Interviewer: The binder, an antibody Fv, covers a largely helical, hydrophobic patch edged by polar loops on an HPr domain-containing protein from Paenibacillus.

The target sequence is: MRKESLTVRRQGFHVILAKQFTELAASFASEEIRVVWPARNIISDAKSILGVMALDVSAGDVLELTAEGPEEDRAVEALAALWSEHG

The starting antibody is: VH: QVQLVESGGGVVRPGRSLRLSCAASGFRRSRITMNWVRQAPGKGLEWVAYISTSDDEKYYRDSVKGRFTISRDDSKNTLYLQMNSLRTEDTAVYYCARALPFEITPDEHAFSIYVWGLGTTVTVSS VL: DIVMTQSPLSLSVTPGEPASISCRSSQSLVLSAGYIGLDWYLQKPGHSPQLLIYLASDRFSGVPDRFSGSGSGTEYTLKISRVEAEDVGVYYCMQGTQLPLTFGQGTKLEIK

Structure prediction before any mutation:
């Protein structure tokens, strides 16, 4: 299992970012990928647009990205890079 | 897990009042809406009202406007529906429900109801 | 109000066979960028409704891939590729594009 912290700097998962993020996550078909909000004890499927948007995070919140599978490192690195550009 | 549990249903005569409560676990921050949806016996689903959790904007179906009031208490994680001047056609199972508005432009939204409560039964009869 | 019309209102299916449910709206549910405000719900006997499909074609978490949604404009279809016993219940389409949110009349699915 690979983990990475994601800090919310802007609006979080608005519909455009949520679509990009979940499509990228879905491209890693063998990996189980989750977005966890530890402060609220909420876990969402990173491949679900509704799942990530329902987190309803704001600037300053900290999420945990996790991936488990053969390409877990690649998945986390790709999603973290997308997050750093737009999150 | 997110779970919604309604209470306050019962049997009352027309013209009386009831207050429904919905205990909501989970977060109550900005974008989601809380809703009431009802289902008359043997019938389909009918949306009743919602409240925006960001600004407390409230919306009602026409047949309940002026009689029903949706509200919430963030300190208790509770949604309410105050139902006054009840009529026999208000007889239904009432579901508390959580919806996400997919905001596409400032004027365009798509709402999806993604969490449903267990329901509480209201019977209005003479 | 946007009127949602389902057909058939009742459907009896042999286990393992496909099923198809149609939903028509009185006006287009298509929004900017091709997003579509149409959801499908299943209410199993004795249970609350549950979300199956949102945005016309996206499966909700935990929904089997034998369920698929399609359509655009005013015509929408829910398909079940191979019906199982757990699929029995009443299916509703719902438009989420404007208030009041409105549902179809429901389609009762039974096993032969």
């Amino acid at each position: 299992m690979r983990k990475e912290s994601l800090t919310v700097r802007r609006q979080g998962f608005h519909v455009i970012l949520a679509k990009q993020f979940t499509e990228l996550a879905a491209s890693f078909a063998s990996e189980e990928i989750r977005v966890v909000w530890p402060a609220r004890n909420i876990i969402s499927d990173a491949k679900s647009i509704l799942g990530v948007m329902a987190l309803d995070v704001s600037a300053g919140d900290v999420l945990e990205l996790t991936a488990e599978g053969p390409e877990e490192d690649r998945a986390v690195e790709a999603l973290a890079a997308l997050w750093s550009e737009h999150g | 897990q997110v779970q919604l549990v309604e209470s306050g249903g019962g049997v009352v005569r027309p013209g009386r009042s009831l207050r429904l409560s919905c205990a909501a676990s989970g977060f109550r921050r900005s974008r989601i809406t809380m809703n009431w949806v009802r289902q008359a016996p043997g019938k389909g689903l009918e949306w009743v009202a919602y409240i925006s959790t960001s600004d407390d904007e409230k919306y009602y179906r026409d047949s309940v406007k002026g009689r029903f009031t949706i509200s919430r208490d963030d300190s208790k994680n509770t949604l309410y529906l105050q139902m006054n001047s009840l009529r026999t056609e208000d007889t239904a199972v009432y579901y508390c429900a959580r919806a996400l508005p997919f905001e596409i432009t400032p004027d365009e939204h798509a709402f999806s109801i993604y969490v449903w409560g267990l329901g509480t039964t209201v019977t209005v009869s003479s | 109000d946007i009127v949602m019309t389902q057909s058939p209102l009742s459907l009896s299916v042999t286990p393992g066979e496909p099923a198809s449910i149609s939903c028509r709206s009185s006006q287009s549910l298509v929004l900017s960028a091709g997003y579509i405000g149409l959801d499908w719900y299943l209410q199993k006997p004795g249970h609350s409704p549950q979300l199956l499909i949102y945005l016309a074609s996206d499966r909700f978490s935990g929904v089997p891939d034998r369920f698929s949604g399609s359509g655009s404009g005013t015509e929408y279809t829910l398909k079940i590729s191979r019906v199982e016993a757990e699929d029995v219940g009443v299916y509703y389409c719902m438009q989420g594009t404007q208030l009041p949110l409105t549902f179809g009349q429901g389609t009762k699915l039974e096993i032969k």

How should we read the comparisons?

Designer: All structures and binding outcomes here are computed rather than measured. Each round is compared with the parent sequence, the best design so far. H: and L: mark the heavy and light chains, unprefixed residues are the target's, and numbering is sequential along each chain.

Interviewer: What does H:Y114K do in CDR-H3?

Designer: It underperforms in silico. H:Tyr114 rests against Leu50 and Ala54, whereas the lysine variant cannot be placed reliably. A charged, flexible chain is probably a poor replacement for a ring covering nonpolar surface.

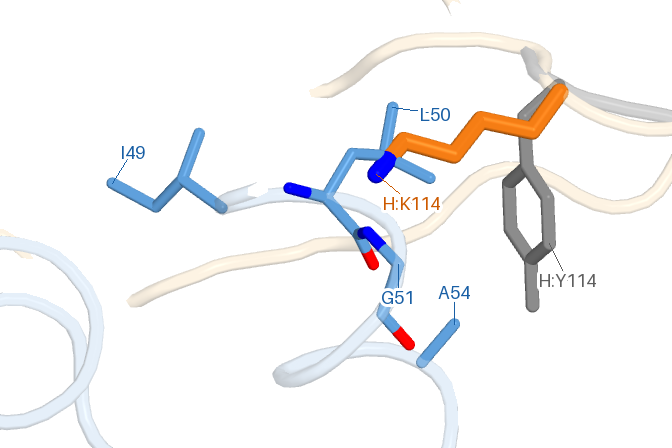
H:Y114K is overlaid on the parent pose near Leu50 and Ala54, with the old side chain gray, the new one orange and target residues blue. The close-ups each come from a single predicted structure, whose polar contacts are dashed; the text follows the consensus of the predictions, so the two can differ.

Interviewer: What about H:R29G, H:E103Q and H:Y114F together?

Designer: The combination is predicted to be damaging. In the parent, H:Arg29 in CDR-H1 forms a salt bridge with Asp61, H:Glu103 grazes Val15, and H:Tyr114 covers Leu50 and Ala54. Two charges and a hydroxyl disappear at once and no dependable pose emerges, so no single substitution takes the blame.

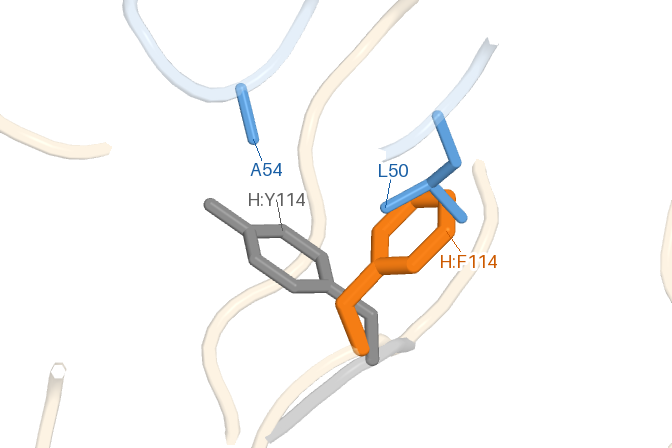
H:Y114F is overlaid on the parent pose beside Leu50 and Ala54.

Interviewer: And H:L100V, in CDR-H3?

Designer: It is predicted to be tolerated, without advantage, so leucine stays. Leucine contacts Met53, and the shorter valine meets both Met53 and Ala54, apparently filling the same hydrophobic role. Elsewhere, L:Tyr54 gains a hydrogen bond to Ser48 while L:Tyr35 loses contact with Val15.

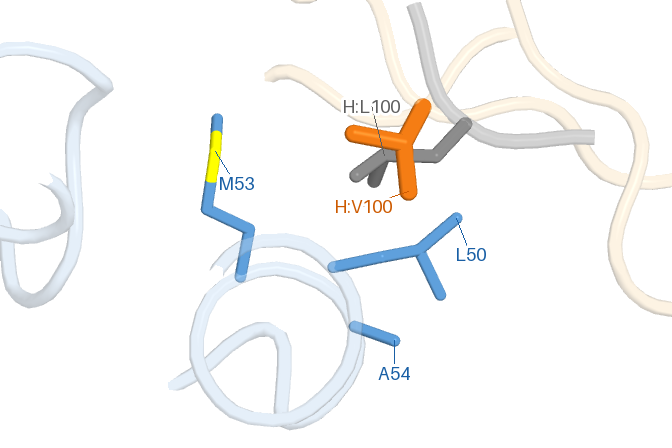
H:L100V is shown with Leu50, Met53 and Ala54.

Interviewer: How does a round combining H:F27V, H:R31S and L:F60Y fare?

Designer: It underperforms in silico, leaving the binding geometry uncertain. In the parent, H:Phe27 has no stable contact and L:Phe60 lies against Leu50. H:Arg31 hydrogen-bonds to the Gln11 backbone and, through its own backbone, to Asp56. Serine may lack the necessary reach, but its effect is not isolated.

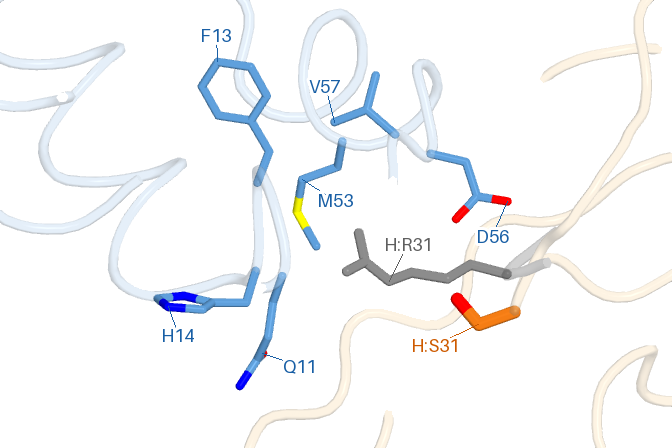
H:R31S is shown near Gln11, Phe13 and Asp56.

Interviewer: What happens with L:Y35Q in CDR-L1?

Designer: Glutamine is predicted to be damaging. The tyrosine ring sits against Val15, and the variant has no trustworthy placement. A polar amide presumably covers valine less well than a broad aromatic face.

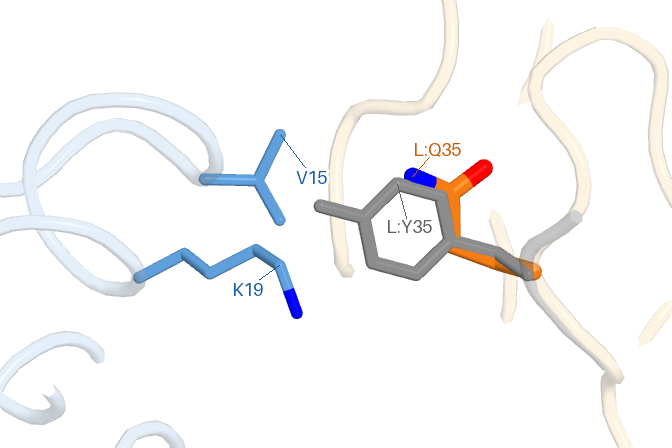
L:Y35Q is overlaid on the parent pose beside Val15 and Lys19.

Interviewer: And H:L100Y?

Designer: This one underperforms in silico. Leucine's contact with Met53 gives way to an uncertain pose. Since valine is tolerated here, tyrosine may be too bulky, or its hydroxyl too polar, for the space.

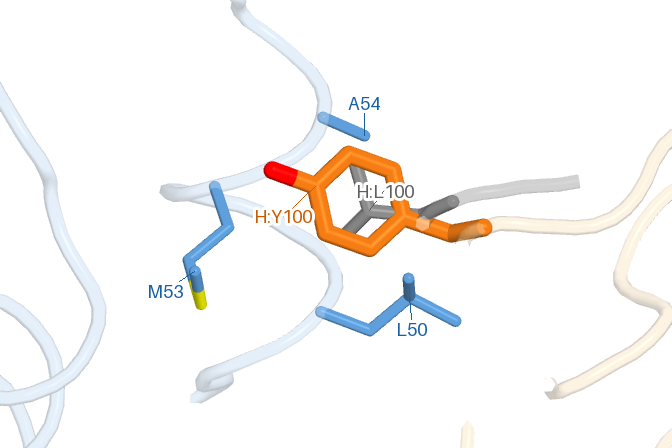
H:L100Y appears with Leu50, Met53 and Ala54.

Interviewer: How does H:R29Y compare?

Designer: It is predicted to be damaging. Arginine sits near the similarly charged Arg40, but it also pairs with Asp61. Tyrosine yields no reliable pose, so losing the salt bridge may cost more than relieving the repulsion saves.

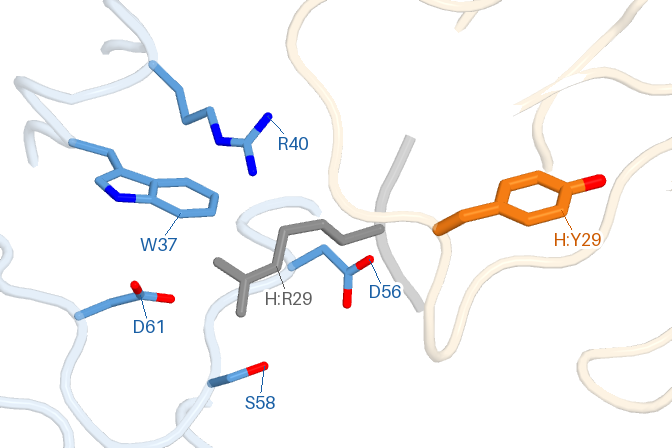
H:R29Y is shown near Trp37, Arg40 and Asp61.

Interviewer: What about H:R29L at the same position?

Designer: Leucine also underperforms in silico, with no dependable placement. Like tyrosine, it cannot form the Asp61 salt bridge, which suggests that this parent benefits from arginine's charge. The starting design remains the parent sequence.

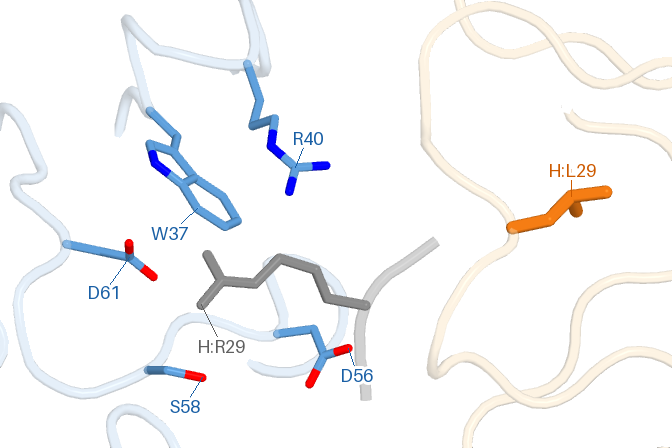
H:R29L is overlaid on the parent pose near Arg40 and Asp61.

Interviewer: What does L:F60H do in CDR-L2?

Designer: It outperforms the parent sequence in silico and is carried forward. Phenylalanine lies against Leu50, which histidine only brushes. Meanwhile, Ile49 trades its packing partner, L:Tyr54, for H:Phe102. The smaller, more polar ring may let CDR-H3 settle differently, although its own contacts do not explain the gain.

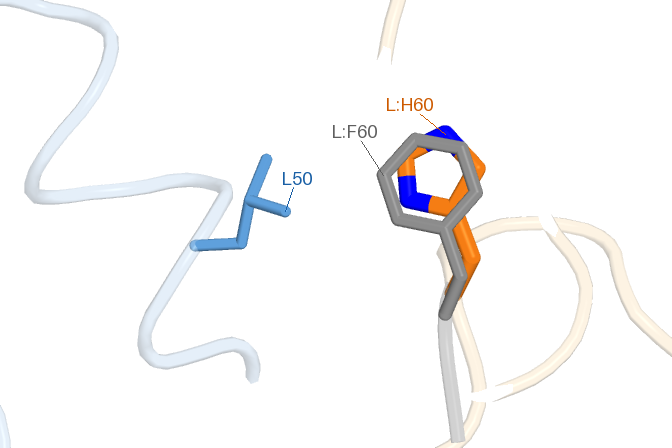
L:F60H is shown beside Leu50.

Interviewer: And H:E103K, H:S112K and L:Y54L together?

Designer: They are predicted to be severely damaging, and no credible pose emerges. In the parent, H:Glu103 and H:Ser112 only skim Val15 and Leu50, respectively. The framework residue L:Tyr54 covers Leu50 and hydrogen-bonds to Ser48 and the backbones of Ile49 and Leu50. Leucine's side chain cannot make those bonds, but two lysines near hydrophobic surface could also contribute.

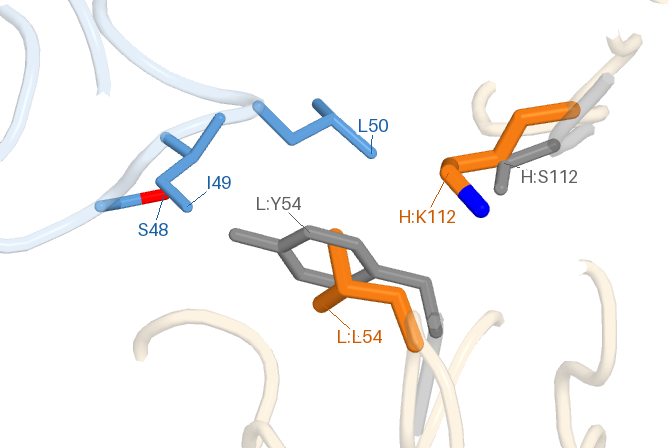
L:Y54L and H:S112K are overlaid on the parent pose near Ser48, Ile49 and Leu50.

Interviewer: What about H:S112T alone?

Designer: It is predicted to be neutral, so the parent sequence stands. Serine's faint contact with Leu50 disappears with threonine, and H:Phe102 loses contact with Ile49. Either small hydroxyl side chain seems acceptable at this peripheral position.

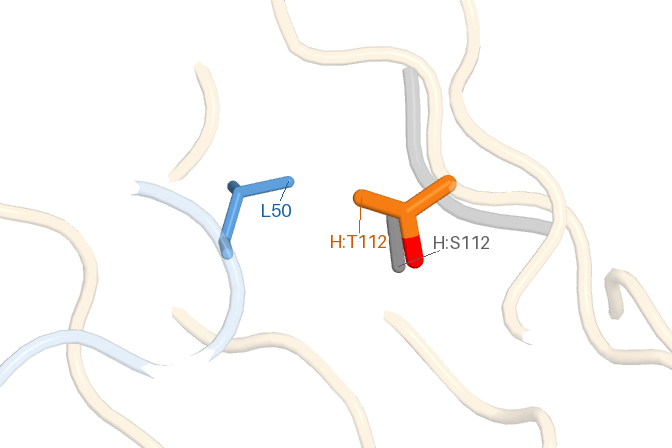
H:S112T appears beside Leu50.

Interviewer: How does L:Y35F fare?

Designer: It is predicted to be advantageous and joins the parent sequence. Both rings contact Val15 and Lys19, and H:Ser30 now rests against Asp56. Taken with the glutamine result, this suggests that the site favors a nonpolar ring, perhaps because burying a hydroxyl without a partner carries a cost.

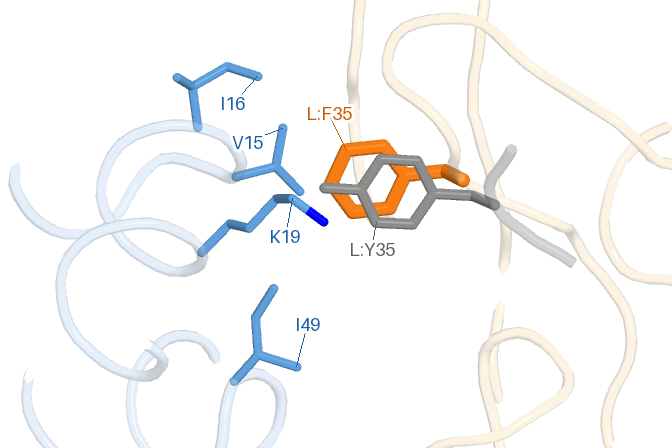
L:Y35F is shown with Val15, Ile16, Lys19 and Ile49.

Interviewer: What comes of combining H:R28F, H:D56G and H:S112T?

Designer: The trio outperforms the parent sequence in silico, and all three are kept. H:Arg28 contacts Trp37 and hydrogen-bonds to Ser58 and the target's Asp56 backbone, but sits near Arg40. Phenylalanine makes no lasting contact, nor does H:Thr112, nor either residue at heavy-chain position 56 in CDR-H2.

However, H:Arg29 and H:Arg31 now lie against the target's Asp56, and H:Ser30 exchanges packing there for a backbone hydrogen bond. Less repulsion from Arg40 might let CDR-H1 resettle, though the credit belongs to the combination.

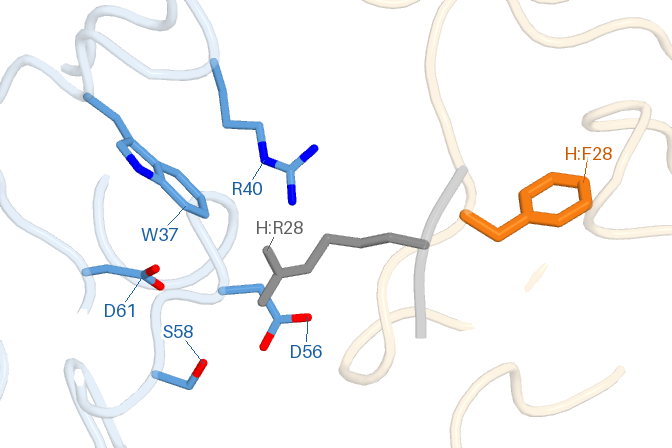
H:R28F is shown near the target's Trp37, Arg40, Asp56 and Ser58.

Interviewer: And H:R31K?

Designer: Lysine is predicted to be tolerated but no better, so arginine stays. In this parent, arginine bonds to the Phe13 backbone and holds Asp56 through a salt bridge and a backbone hydrogen bond. Lysine keeps only the packing against Asp56 and bonds to the Gln11 backbone instead. A long, positive side chain may be enough.

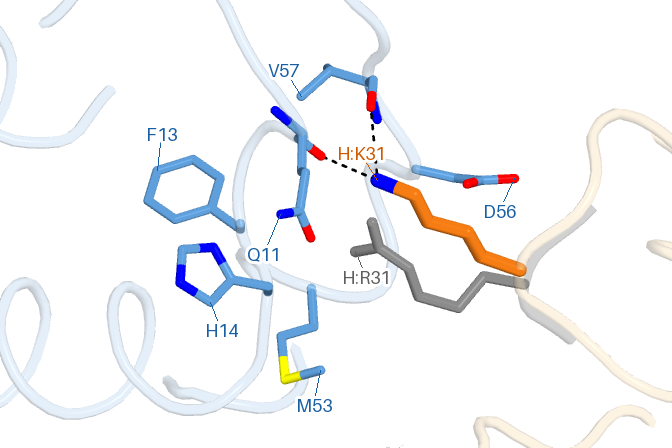
H:R31K appears near Gln11, Phe13 and Asp56.

Interviewer: What does H:F27Q do in the same loop?

Designer: It performs about the same in silico and is not kept. Phenylalanine by now leans on Arg40, which glutamine scarcely reaches, and H:Arg31 loses its hydrogen bonds to Phe13 and Asp56. The ring's contact appears dispensable.

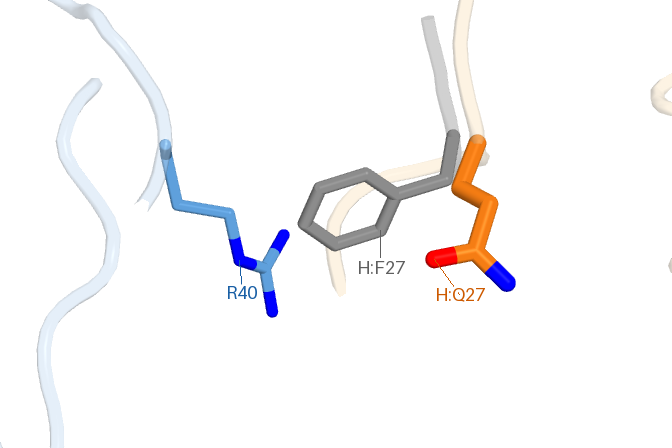
H:F27Q is shown beside Arg40.

Interviewer: What about H:F102H in CDR-H3?

Designer: It underperforms by a wide margin in silico. Phenylalanine spans Val15, Ile49, Leu50 and Met53, while histidine retains only Val15 and Met53. A smaller, polar ring probably cannot tie this hydrophobic cluster together.

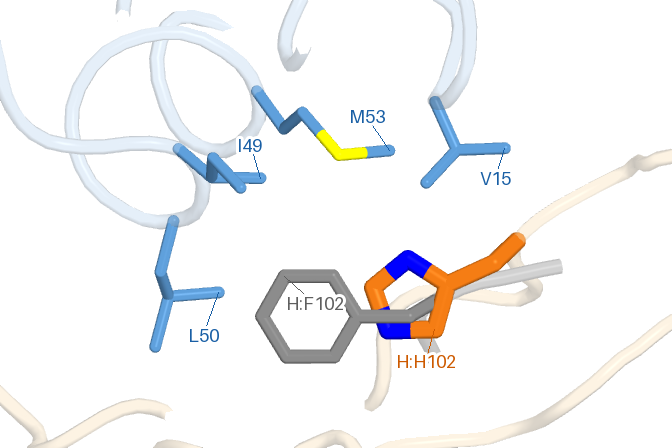
H:F102H is shown among Val15, Ile49, Leu50 and Met53.

Interviewer: And H:F102I?

Designer: Isoleucine is predicted to be severely damaging too. Of phenylalanine's partners, only Met53 remains, and CDR-H1 loses contacts with Asp56 and Phe13. Hydrophobicity alone seems insufficient, so the ring's size and flat shape probably matter as well.

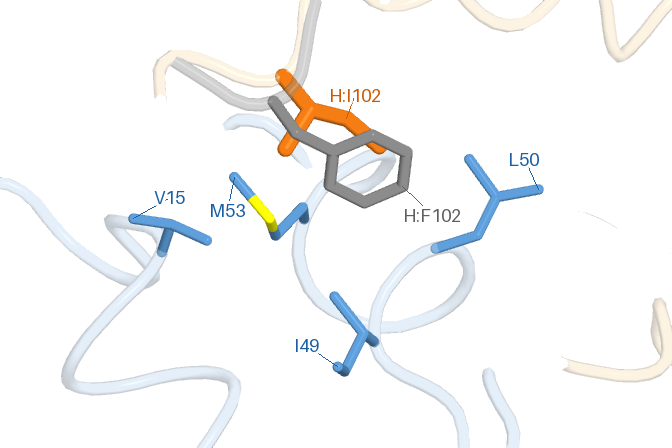
H:F102I appears with Val15, Ile49, Leu50 and Met53.

Interviewer: How do H:R29F, H:S30T and L:L55W fare together?

Designer: They underperform sharply in silico, and the pose shifts. Both heavy-chain positions let go of Asp56, and H:Arg31 loses its salt bridge there and its bond to Phe13. Tryptophan covers Val15 and Ile49, where leucine only grazes Ile49, while H:Phe28 reaches Trp37 and Arg40 and H:Arg31 bonds to Ser58. These gains apparently cannot offset the losses, though which substitution is responsible is unresolved.

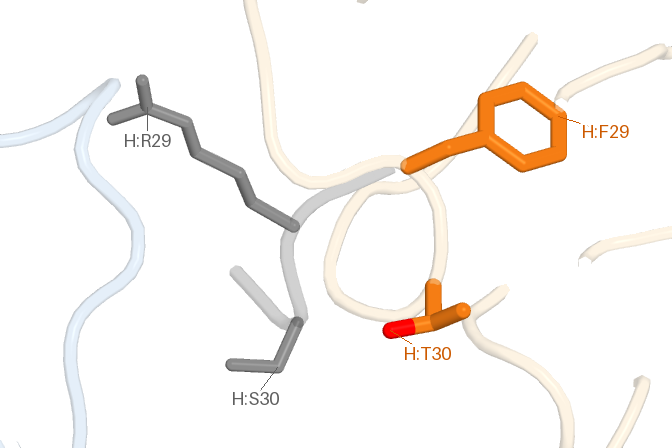
H:R29F and H:S30T are shown with the parent overlaid on the new pose and no target residue close enough to draw.

Interviewer: Which design is best overall?

Designer: The one carrying H:R28F, H:D56G, H:S112T, L:Y35F and L:F60H. It far outperforms the start in silico, and its interface is predicted with moderate confidence.

Its sequence is: VH: QVQLVESGGGVVRPGRSLRLSCAASGFFRSRITMNWVRQAPGKGLEWVAYISTSDGEKYYRDSVKGRFTISRDDSKNTLYLQMNSLRTEDTAVYYCARALPFEITPDEHAFTIYVWGLGTTVTVSS VL: DIVMTQSPLSLSVTPGEPASISCRSSQSLVLSAGFIGLDWYLQKPGHSPQLLIYLASDRHSGVPDRFSGSGSGTEYTLKISRVEAEDVGVYYCMQGTQLPLTFGQGTKLEIK

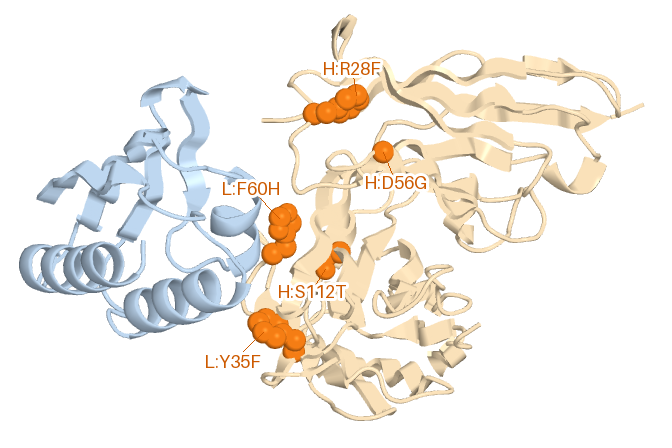
The final complex shows the target in pale blue, the binder in pale orange and side chains that differ from the start as orange spheres.

Interviewer: What does this target want from a binder?

Designer: The predictions favor aromatic cover for its hydrophobic patch: H:Phe102 across Val15, Ile49, Leu50 and Met53, H:Tyr114 over Leu50 and Ala54, and L:Phe35 against Val15, Lys19 and Ile49. A modest aliphatic side chain such as H:Leu100 suits Met53. L:Tyr54 adds hydrogen bonds to Ser48 and the Leu50 backbone, and nearby L:His60 is preferred to phenylalanine.

At the polar edge, they favor H:Arg29 and H:Ser30 held against Asp56, alongside arginine or lysine at heavy-chain position 31. They disfavor polar or smaller replacements for H:Phe102, lysine for H:Tyr114, glutamine for L:Phe35, tyrosine for H:Leu100, and combinations that gain packing elsewhere while pulling CDR-H1 away from Asp56.